Scientist: The target is a DUF86 domain-containing protein from Gammaproteobacteria.

Target sequence: MSISISKASVFIEELLAVIEDVYWECTTMEMKNLCFNAVRLLQTELTELTKVSVQDHHYDYEIIAYQDNTVLETLNQLGHMLTDCVLRTQTKNTLHPLLKQAQQVFAQK

Starting binder: RAFLRVLLRRRGISRRRLKRMIQFMIDYLAENPGGGDPEVDRFFRDEIAILKLAIDEDDEGDEELEDALDQLEEAFERYRA

The predicted pose of the binder on its target:
Amino acid sequence: MSISISKASVFIEELLAVIEDVYWECTTMEMKNLCFNAVRLLQTELTELTKVSVQDHHYDYEIIAYQDNTVLETLNQLGHMLTDCVLRTQTKNTLHPLLKQAQQVFAQK
Amino acid sequence: RAFLRVLLRRRGISRRRLKRMIQFMIDYLAENPGGGDPEVDRFFRDEIAILKLAIDEDDEGDEELEDALDQLEEAFERYRA
């Protein structure tokens, strides 16, 4: 499943927003540090996408800033650590499908 | 760089969300002294530079946002020390 650069940018914005909510709702530094690292990687990728010419935003998205699985590995760690964090129900329900979708969005070919 | 600033405004990032993001970064720096990770160092350098450009072009002037950026720069200097 591939999506356009335009749609990937929207997805990354949504994921950033919910991970920021996770950061403020969690009380452990371990979880907060995972959230920060996820935000850092996603913001760096989003910044690279803003450098792409607008006329090219219809092309299929492929990860730019990272040539390995670093983004997916960080998101997987975050997903596993959620069991150690008490989140609001809305935050958990918003985050879970986005993490699932991220497996396809950030998949390397 | 002006291109990135225009795109940040076009994405509709609210001043409230920007202040929350700056506070997020300040909180991280305060809780992780002596980090030494060059990728994290580069991230903060780049983000602070972008924020300075965005705030400098803000015609409305937001004292809280300017204060938050000053605090972020101070926190980053302490982190690097």

Colleague: Every structure and outcome here is a computed prediction, with no experimental confirmation.

Scientist: The first round makes Glu31Tyr and Phe43Ala in the binder. Glu31 rests on target Met29, and Phe43 on target Phe36, Arg40 and Gln43. Could these mutations boost predicted binding?

Colleague: No, predicted binding falls sharply, and no reliable pose emerges. Alanine probably leaves a gap where the ring sat, though Tyr31 may contribute. The starting design remains the baseline.

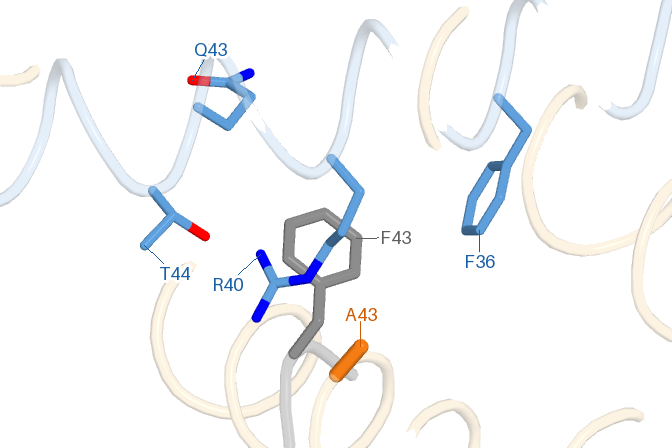
Phe43Ala near target Phe36, Arg40 and Gln43, with the old side chain gray, the new one orange and target residues blue. Dashes in these pictures mark polar contacts in a single prediction; the description keeps to bonds found in a majority of the models.

Scientist: Binder Phe3 lies against target Lys51, and Val40 against target Arg40. What affinity change is expected for Phe3Tyr with Val40Gln?

Colleague: None to speak of is predicted, so the baseline stays. Tyr3 finds no lasting contact, Gln40 only grazes target Phe36, Asn37 and Arg40, and binder Asn32 loses its hydrogen bond to target Asn33. Those original contacts may matter little.

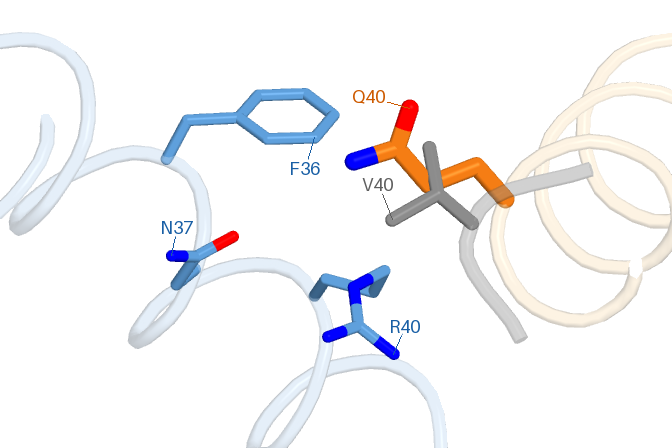
Val40Gln beside target Phe36, Asn37 and Arg40.

Scientist: In the binder's second helix, Gln23 touches target Trp24, while Phe24 sits among target Glu20, Tyr23, Phe36 and Val39. Might Gln23Glu with Phe24Lys be expected to bind more poorly?

Colleague: Yes, much poorer binding is expected, with no dependable pose. Burying lysine's charge in a largely hydrophobic patch is a plausible cause, but Glu23 isn't tested separately.

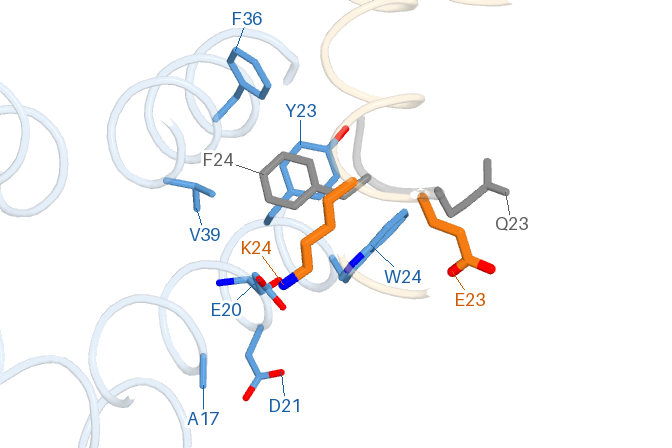
Phe24Lys and Gln23Glu laid onto the earlier pose, near target Glu20, Tyr23, Trp24 and Phe36.

Scientist: Could Phe3Glu alone, replacing the ring beside target Lys51, strengthen predicted binding?

Colleague: Yes, predicted binding improves, and this becomes the baseline. Glu3 holds no target contact, but binder Phe24 and Asp27 now pack against target Trp24. The link is unclear; perhaps an acid suits the arginine-rich first helix.

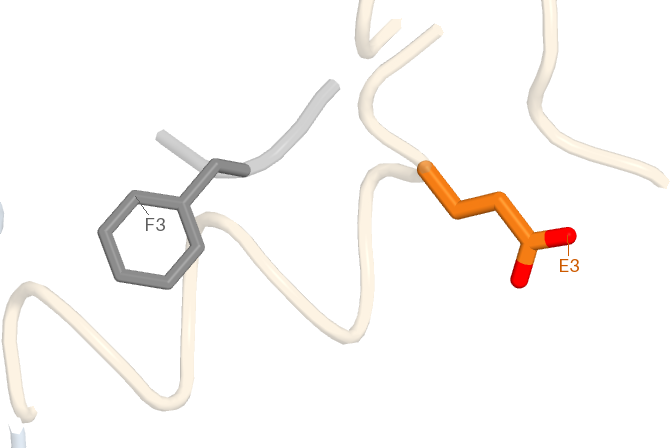
Phe3Glu with the old binder laid onto the new pose and no target residue close enough to draw.

Scientist: Binder Met25, in the second helix, has no consistent target contact. What change is expected from Met25Asn?

Colleague: A large predicted drop in affinity, with no trustworthy pose. Contacts don't explain it. Methionine may support the binder's own core, where a short, polar side chain that favors helices less would fit badly.

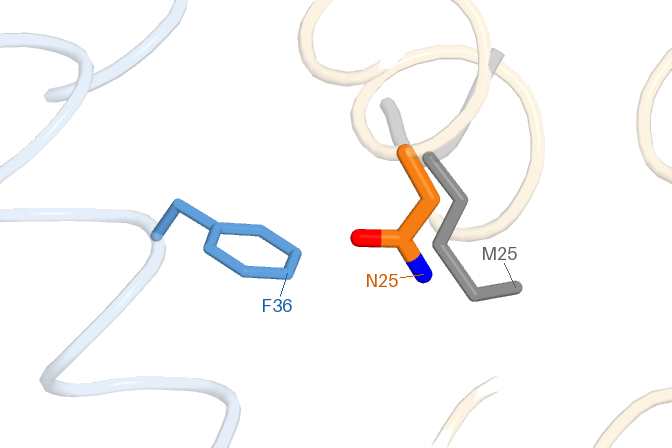
Met25Asn laid onto the earlier pose, near target Phe36.

Scientist: Binder Arg20 forms a salt bridge with target Asp21. Might Arg20Gln be expected to weaken binding?

Colleague: Yes, weaker binding is expected. Gln20 merely brushes target Glu20 and the bridge is gone. This acidic stretch of the target seems to favor a long, positive side chain.

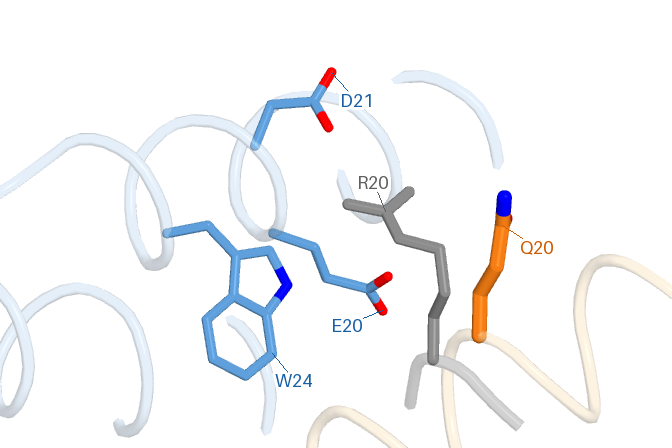
Arg20Gln near target Glu20, Asp21 and Trp24.

Scientist: Next come Val6Arg, Val40Ile and Phe43Tyr. Val6 has no stable target contact, Val40 touches target Phe36 and Arg40, and Phe43 covers both plus target Gln43. Could these boost modelled binding?

Colleague: No, they are predicted to reduce it. Arg6 finds no partner, Ile40 touches only target Arg40, and Tyr43 keeps the ring packing while hydrogen-bonding to target Gln43. The contacts show no clear culprit.

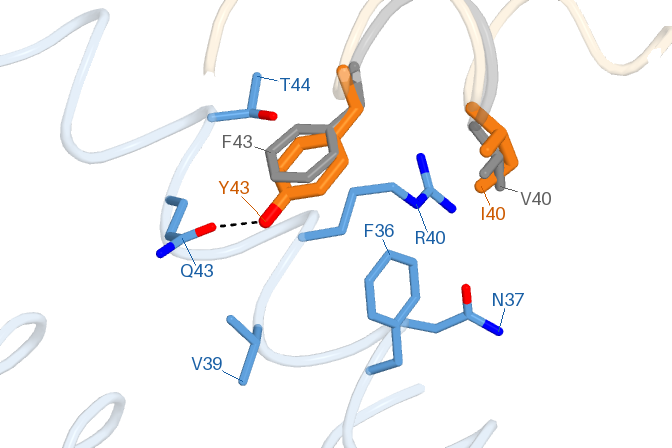
Phe43Tyr and Val40Ile near target Phe36, Arg40 and Gln43.

Scientist: Binder Asp27 hydrogen-bonds to target Tyr23 and lies against it and Trp24. Binder Tyr28 rests on target Phe36. What is expected for Asp27Leu with Tyr28His?

Colleague: A steep decrease in predicted affinity, without a convincing pose. Leucine cannot make that hydrogen bond, and histidine is a smaller, more polar ring, so either could be responsible.

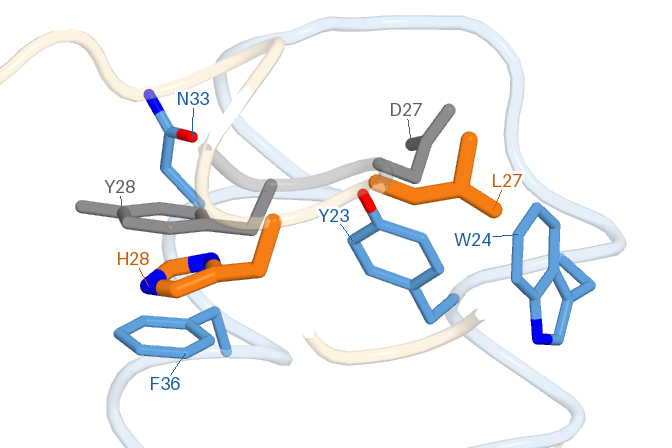
Tyr28His and Asp27Leu laid onto the earlier pose, near target Tyr23, Trp24 and Phe36.

Scientist: Might Phe43Tyr with Gly61Pro be predicted to bind more poorly? Phe43 still covers target Phe36, Arg40 and Gln43, while Gly61 sits in a binder loop with no regular target contact.

Colleague: Yes, far poorer binding is expected, and the pose is uncertain. Tyr43 docked in round seven, so I suspect proline, which may deny the loop a backbone shape that glycine allows.

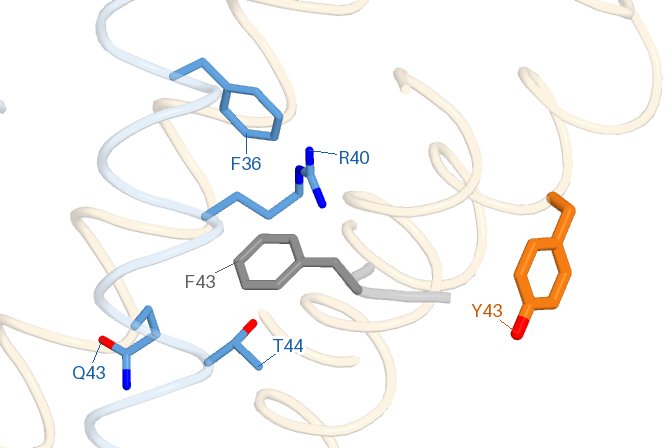
Phe43Tyr laid onto the earlier pose, near target Phe36, Arg40 and Gln43.

Scientist: Binder Arg20 pairs with target Asp21, and binder Glu39 with target Arg40. Could Arg20His and Glu39Trp tighten predicted binding?

Colleague: No, predicted binding drops heavily, with no credible pose. Histidine is mostly neutral and tryptophan is bulky and uncharged, so both salt bridges are presumably lost.

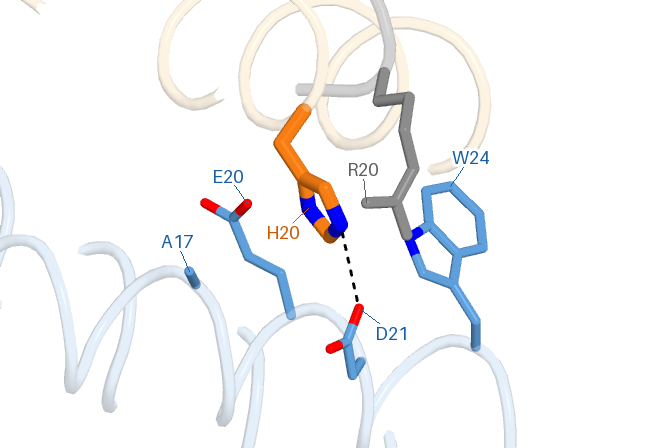
Arg20His near target Glu20, Asp21 and Trp24.

Scientist: Now Leu7Ile, Phe24Met and Glu31Asn. In the baseline, Leu7 has no firm contact, Phe24 meets target Tyr23, Trp24, Phe36 and Val39, and Glu31 touches target Met29. What is the expected affinity change?

Colleague: A predicted increase, and all three join the baseline. Ile7 grazes target Thr50, Asn31 stays on target Met29, and Met24 keeps the ring's partners and adds target Glu20. Binder Arg10 also reaches target Val54 and His57. Flexible methionine may fit the patch well, but no single mutation can be credited.

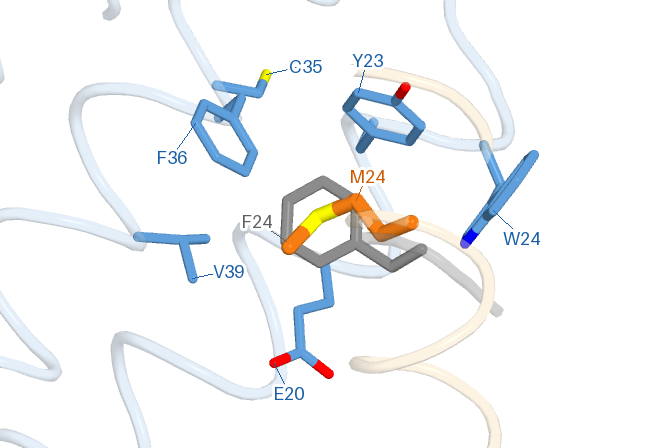
Phe24Met among target Glu20, Tyr23, Trp24, Phe36 and Val39.

Scientist: Might a variant with Arg20Ile, Asp27Phe and Val40Glu be expected to bind more poorly? These replace the bridge to target Asp21, the hydrogen bond to target Tyr23 and the packing on target Arg40.

Colleague: Yes, poorer binding is expected. Ile20 only skims target Trp24, Phe27 moves to target Lys32, and Glu40 brushes target Asn37 and Arg40 without forming a salt bridge. Binder Arg10 lets go too. Loose contacts apparently cannot replace the specific polar pairs.

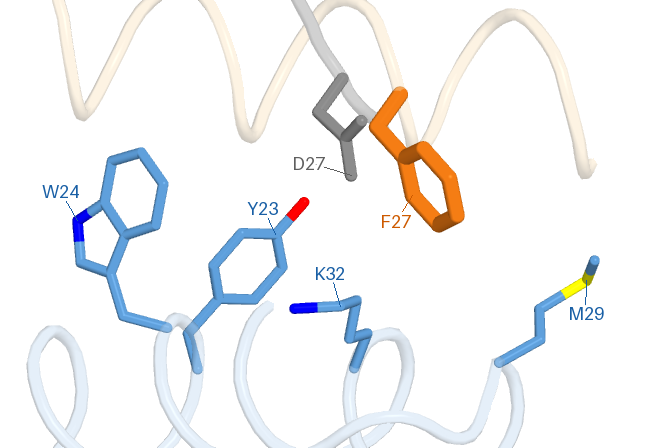
Asp27Phe near target Tyr23, Trp24 and Lys32.

Scientist: Binder Tyr28 and Phe44 both press on target Phe36. Could Tyr28Phe with Phe44Pro improve computed binding?

Colleague: No, the prediction is far weaker binding and no settled pose. Proline removes a ring and probably disrupts the third helix, so this says little about the milder Tyr28Phe.

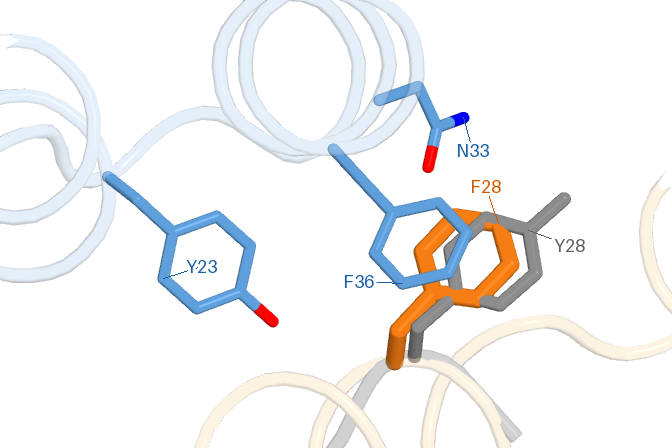
Tyr28Phe near target Tyr23, Asn33 and Phe36.

Scientist: Binder Met24 nestles among target Glu20, Tyr23, Trp24, Phe36 and Val39. What is expected from Met24Gln alone?

Colleague: A large loss of predicted affinity, with no reliable docking. Glutamine is similar in length but polar, which suggests this site needs a hydrophobic side chain.

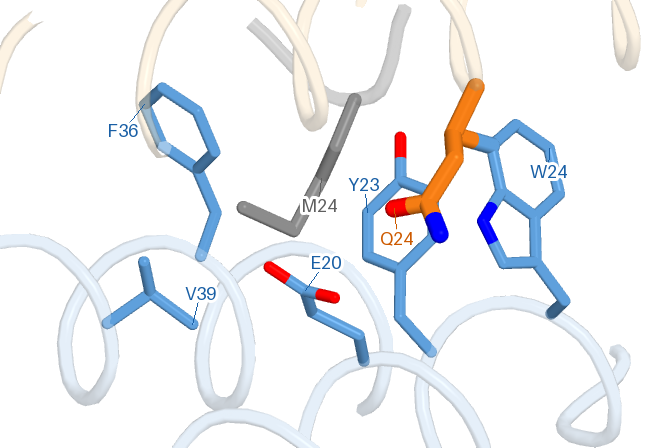
Met24Gln among target Glu20, Tyr23, Trp24, Phe36 and Val39.

Scientist: Might Arg11Lys, Arg17Gln and Phe43Leu be expected to weaken binding? Arg11 grazes target Glu13, Leu46 and Thr50, Arg17 bridges target Glu13 and Glu20, and Phe43 lies on target Phe36, Arg40 and Gln43.

Colleague: Yes, much weaker binding is expected. Lys11 rests on target Thr50, Gln17 loses contact, and Leu43 no longer reaches target Gln43. Binder Arg20 picks up target Glu20, but binder Glu39 loses its bridge to target Arg40. Lost charge pairs and the smaller Leu43 may both contribute.

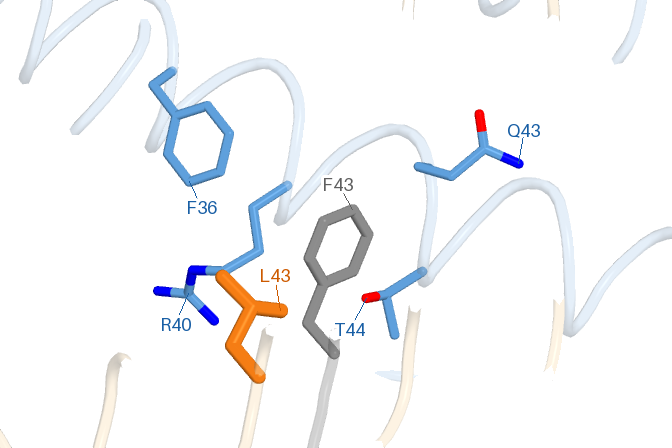
Phe43Leu near target Phe36, Arg40 and Gln43.

Scientist: Could Asp27Glu, Phe43Asp and Glu47Arg boost predicted binding? Asp27 touches target Tyr23 and Trp24, Phe43 has its usual partners around target Phe36, and Glu47 brushes target Gln43 and Thr47.

Colleague: No, predicted binding is far worse. Glu27 keeps the hydrogen bond to target Tyr23, but Asp43 and Arg47 hold nothing. The binder shifts, and its Arg20 trades target Asp21 for Glu20. Replacing a packed ring with a short acid seems the likeliest cause.

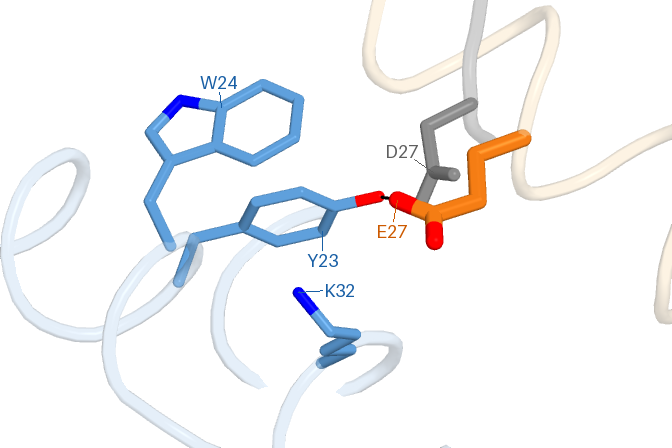
Asp27Glu near target Tyr23, Trp24 and Lys32.

Scientist: What is expected for just Val40Ile and Phe43Tyr? Val40 leans on target Arg40, and Phe43 on target Phe36, Arg40 and Gln43.

Colleague: An increase in predicted affinity, so both enter the baseline. Ile40 stays on target Arg40, while Tyr43 keeps the ring packing and hydrogen-bonds to target Gln43, which may help. The pose shifts: binder Arg10 leaves target Val54 and His57, Ala2 meets target Lys51, and Arg5 bonds to the backbone of target Thr50 and Lys51. Round seven had this pair too, but with Val6Arg and an earlier baseline.

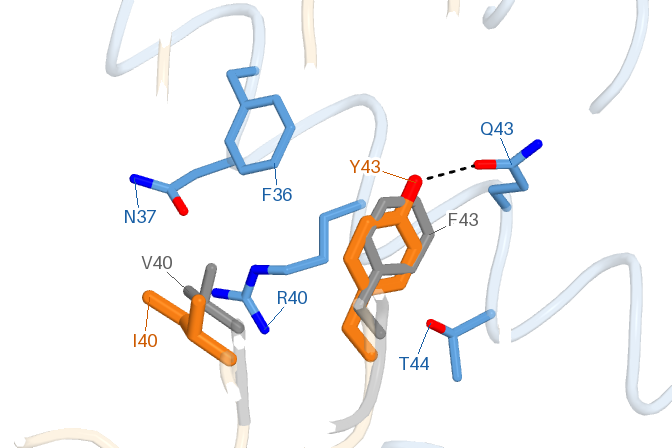
Phe43Tyr and Val40Ile beside target Phe36, Arg40 and Gln43.

Scientist: Binder Val6 now packs against target Thr47, Thr50 and Lys51, and Met24 against target Glu20, Tyr23, Trp24 and Val39. Might Val6Arg with Met24Leu be predicted to bind more poorly?

Colleague: Yes, poorer binding is expected. Arg6 swaps its packing for a hydrogen bond to the backbone of target Lys51. Leu24 gains target Phe36 but loses Trp24 and Val39. The binder shifts, and its Ala2 and Arg5 contacts disappear. Val6Arg has accompanied two declines, making it suspect, though it is never isolated.

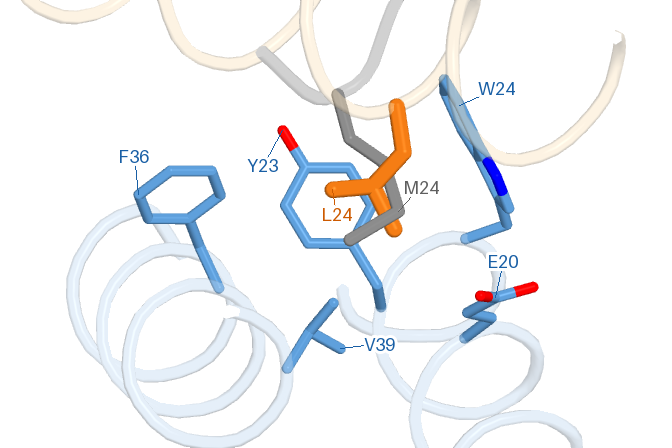
Met24Leu among target Glu20, Tyr23, Trp24, Phe36 and Val39.

Scientist: Which design is best overall?

Colleague: The one from round seventeen, carrying Phe3Glu, Leu7Ile, Phe24Met, Glu31Asn, Val40Ile and Phe43Tyr. It has a confidently modelled interface and is predicted to bind far better than the start.

Its sequence is: RAELRVILRRRGISRRRLKRMIQMMIDYLANNPGGGDPEIDRYFRDEIAILKLAIDEDDEGDEELEDALDQLEEAFERYRA

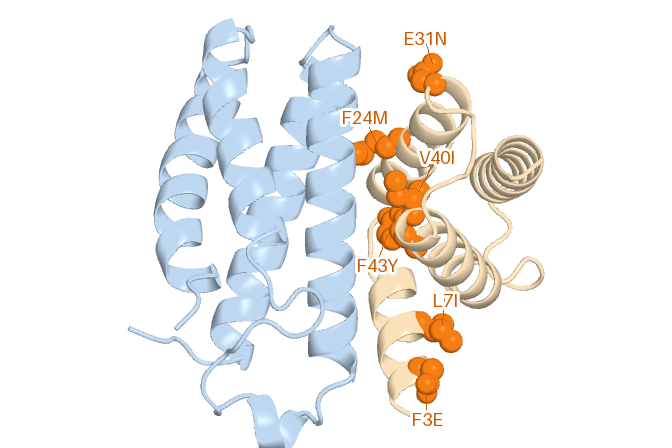
The whole final complex, with the target pale blue, the binder pale orange and side chains that differ from the start as orange spheres.

Scientist: So what does this target want from a binder?

Colleague: The predictions favor hydrophobic packing flanked by matched polar groups. Binder position 24 needs a nonpolar side chain against target Tyr23, Trp24 and Val39, with methionine in the best design. Rings at binder positions 28, 43 and 44 cover target Phe36, and tyrosine at 43 also bonds to target Gln43.

Around these, they favor binder Arg17 and Arg20 facing target Glu13, Glu20 and Asp21, binder Asp27 bonded to target Tyr23, and binder Glu39 paired with target Arg40. The binder's first helix does well with Glu3 and a compact Val6 beside target Thr50 and Lys51.

They disfavor polar side chains at binder positions 24 and 25, and removing the charge at 20. With less certainty, since these came in combinations, they also argue against losing the ring at 43, arginine at 6, and proline at 44 or 61.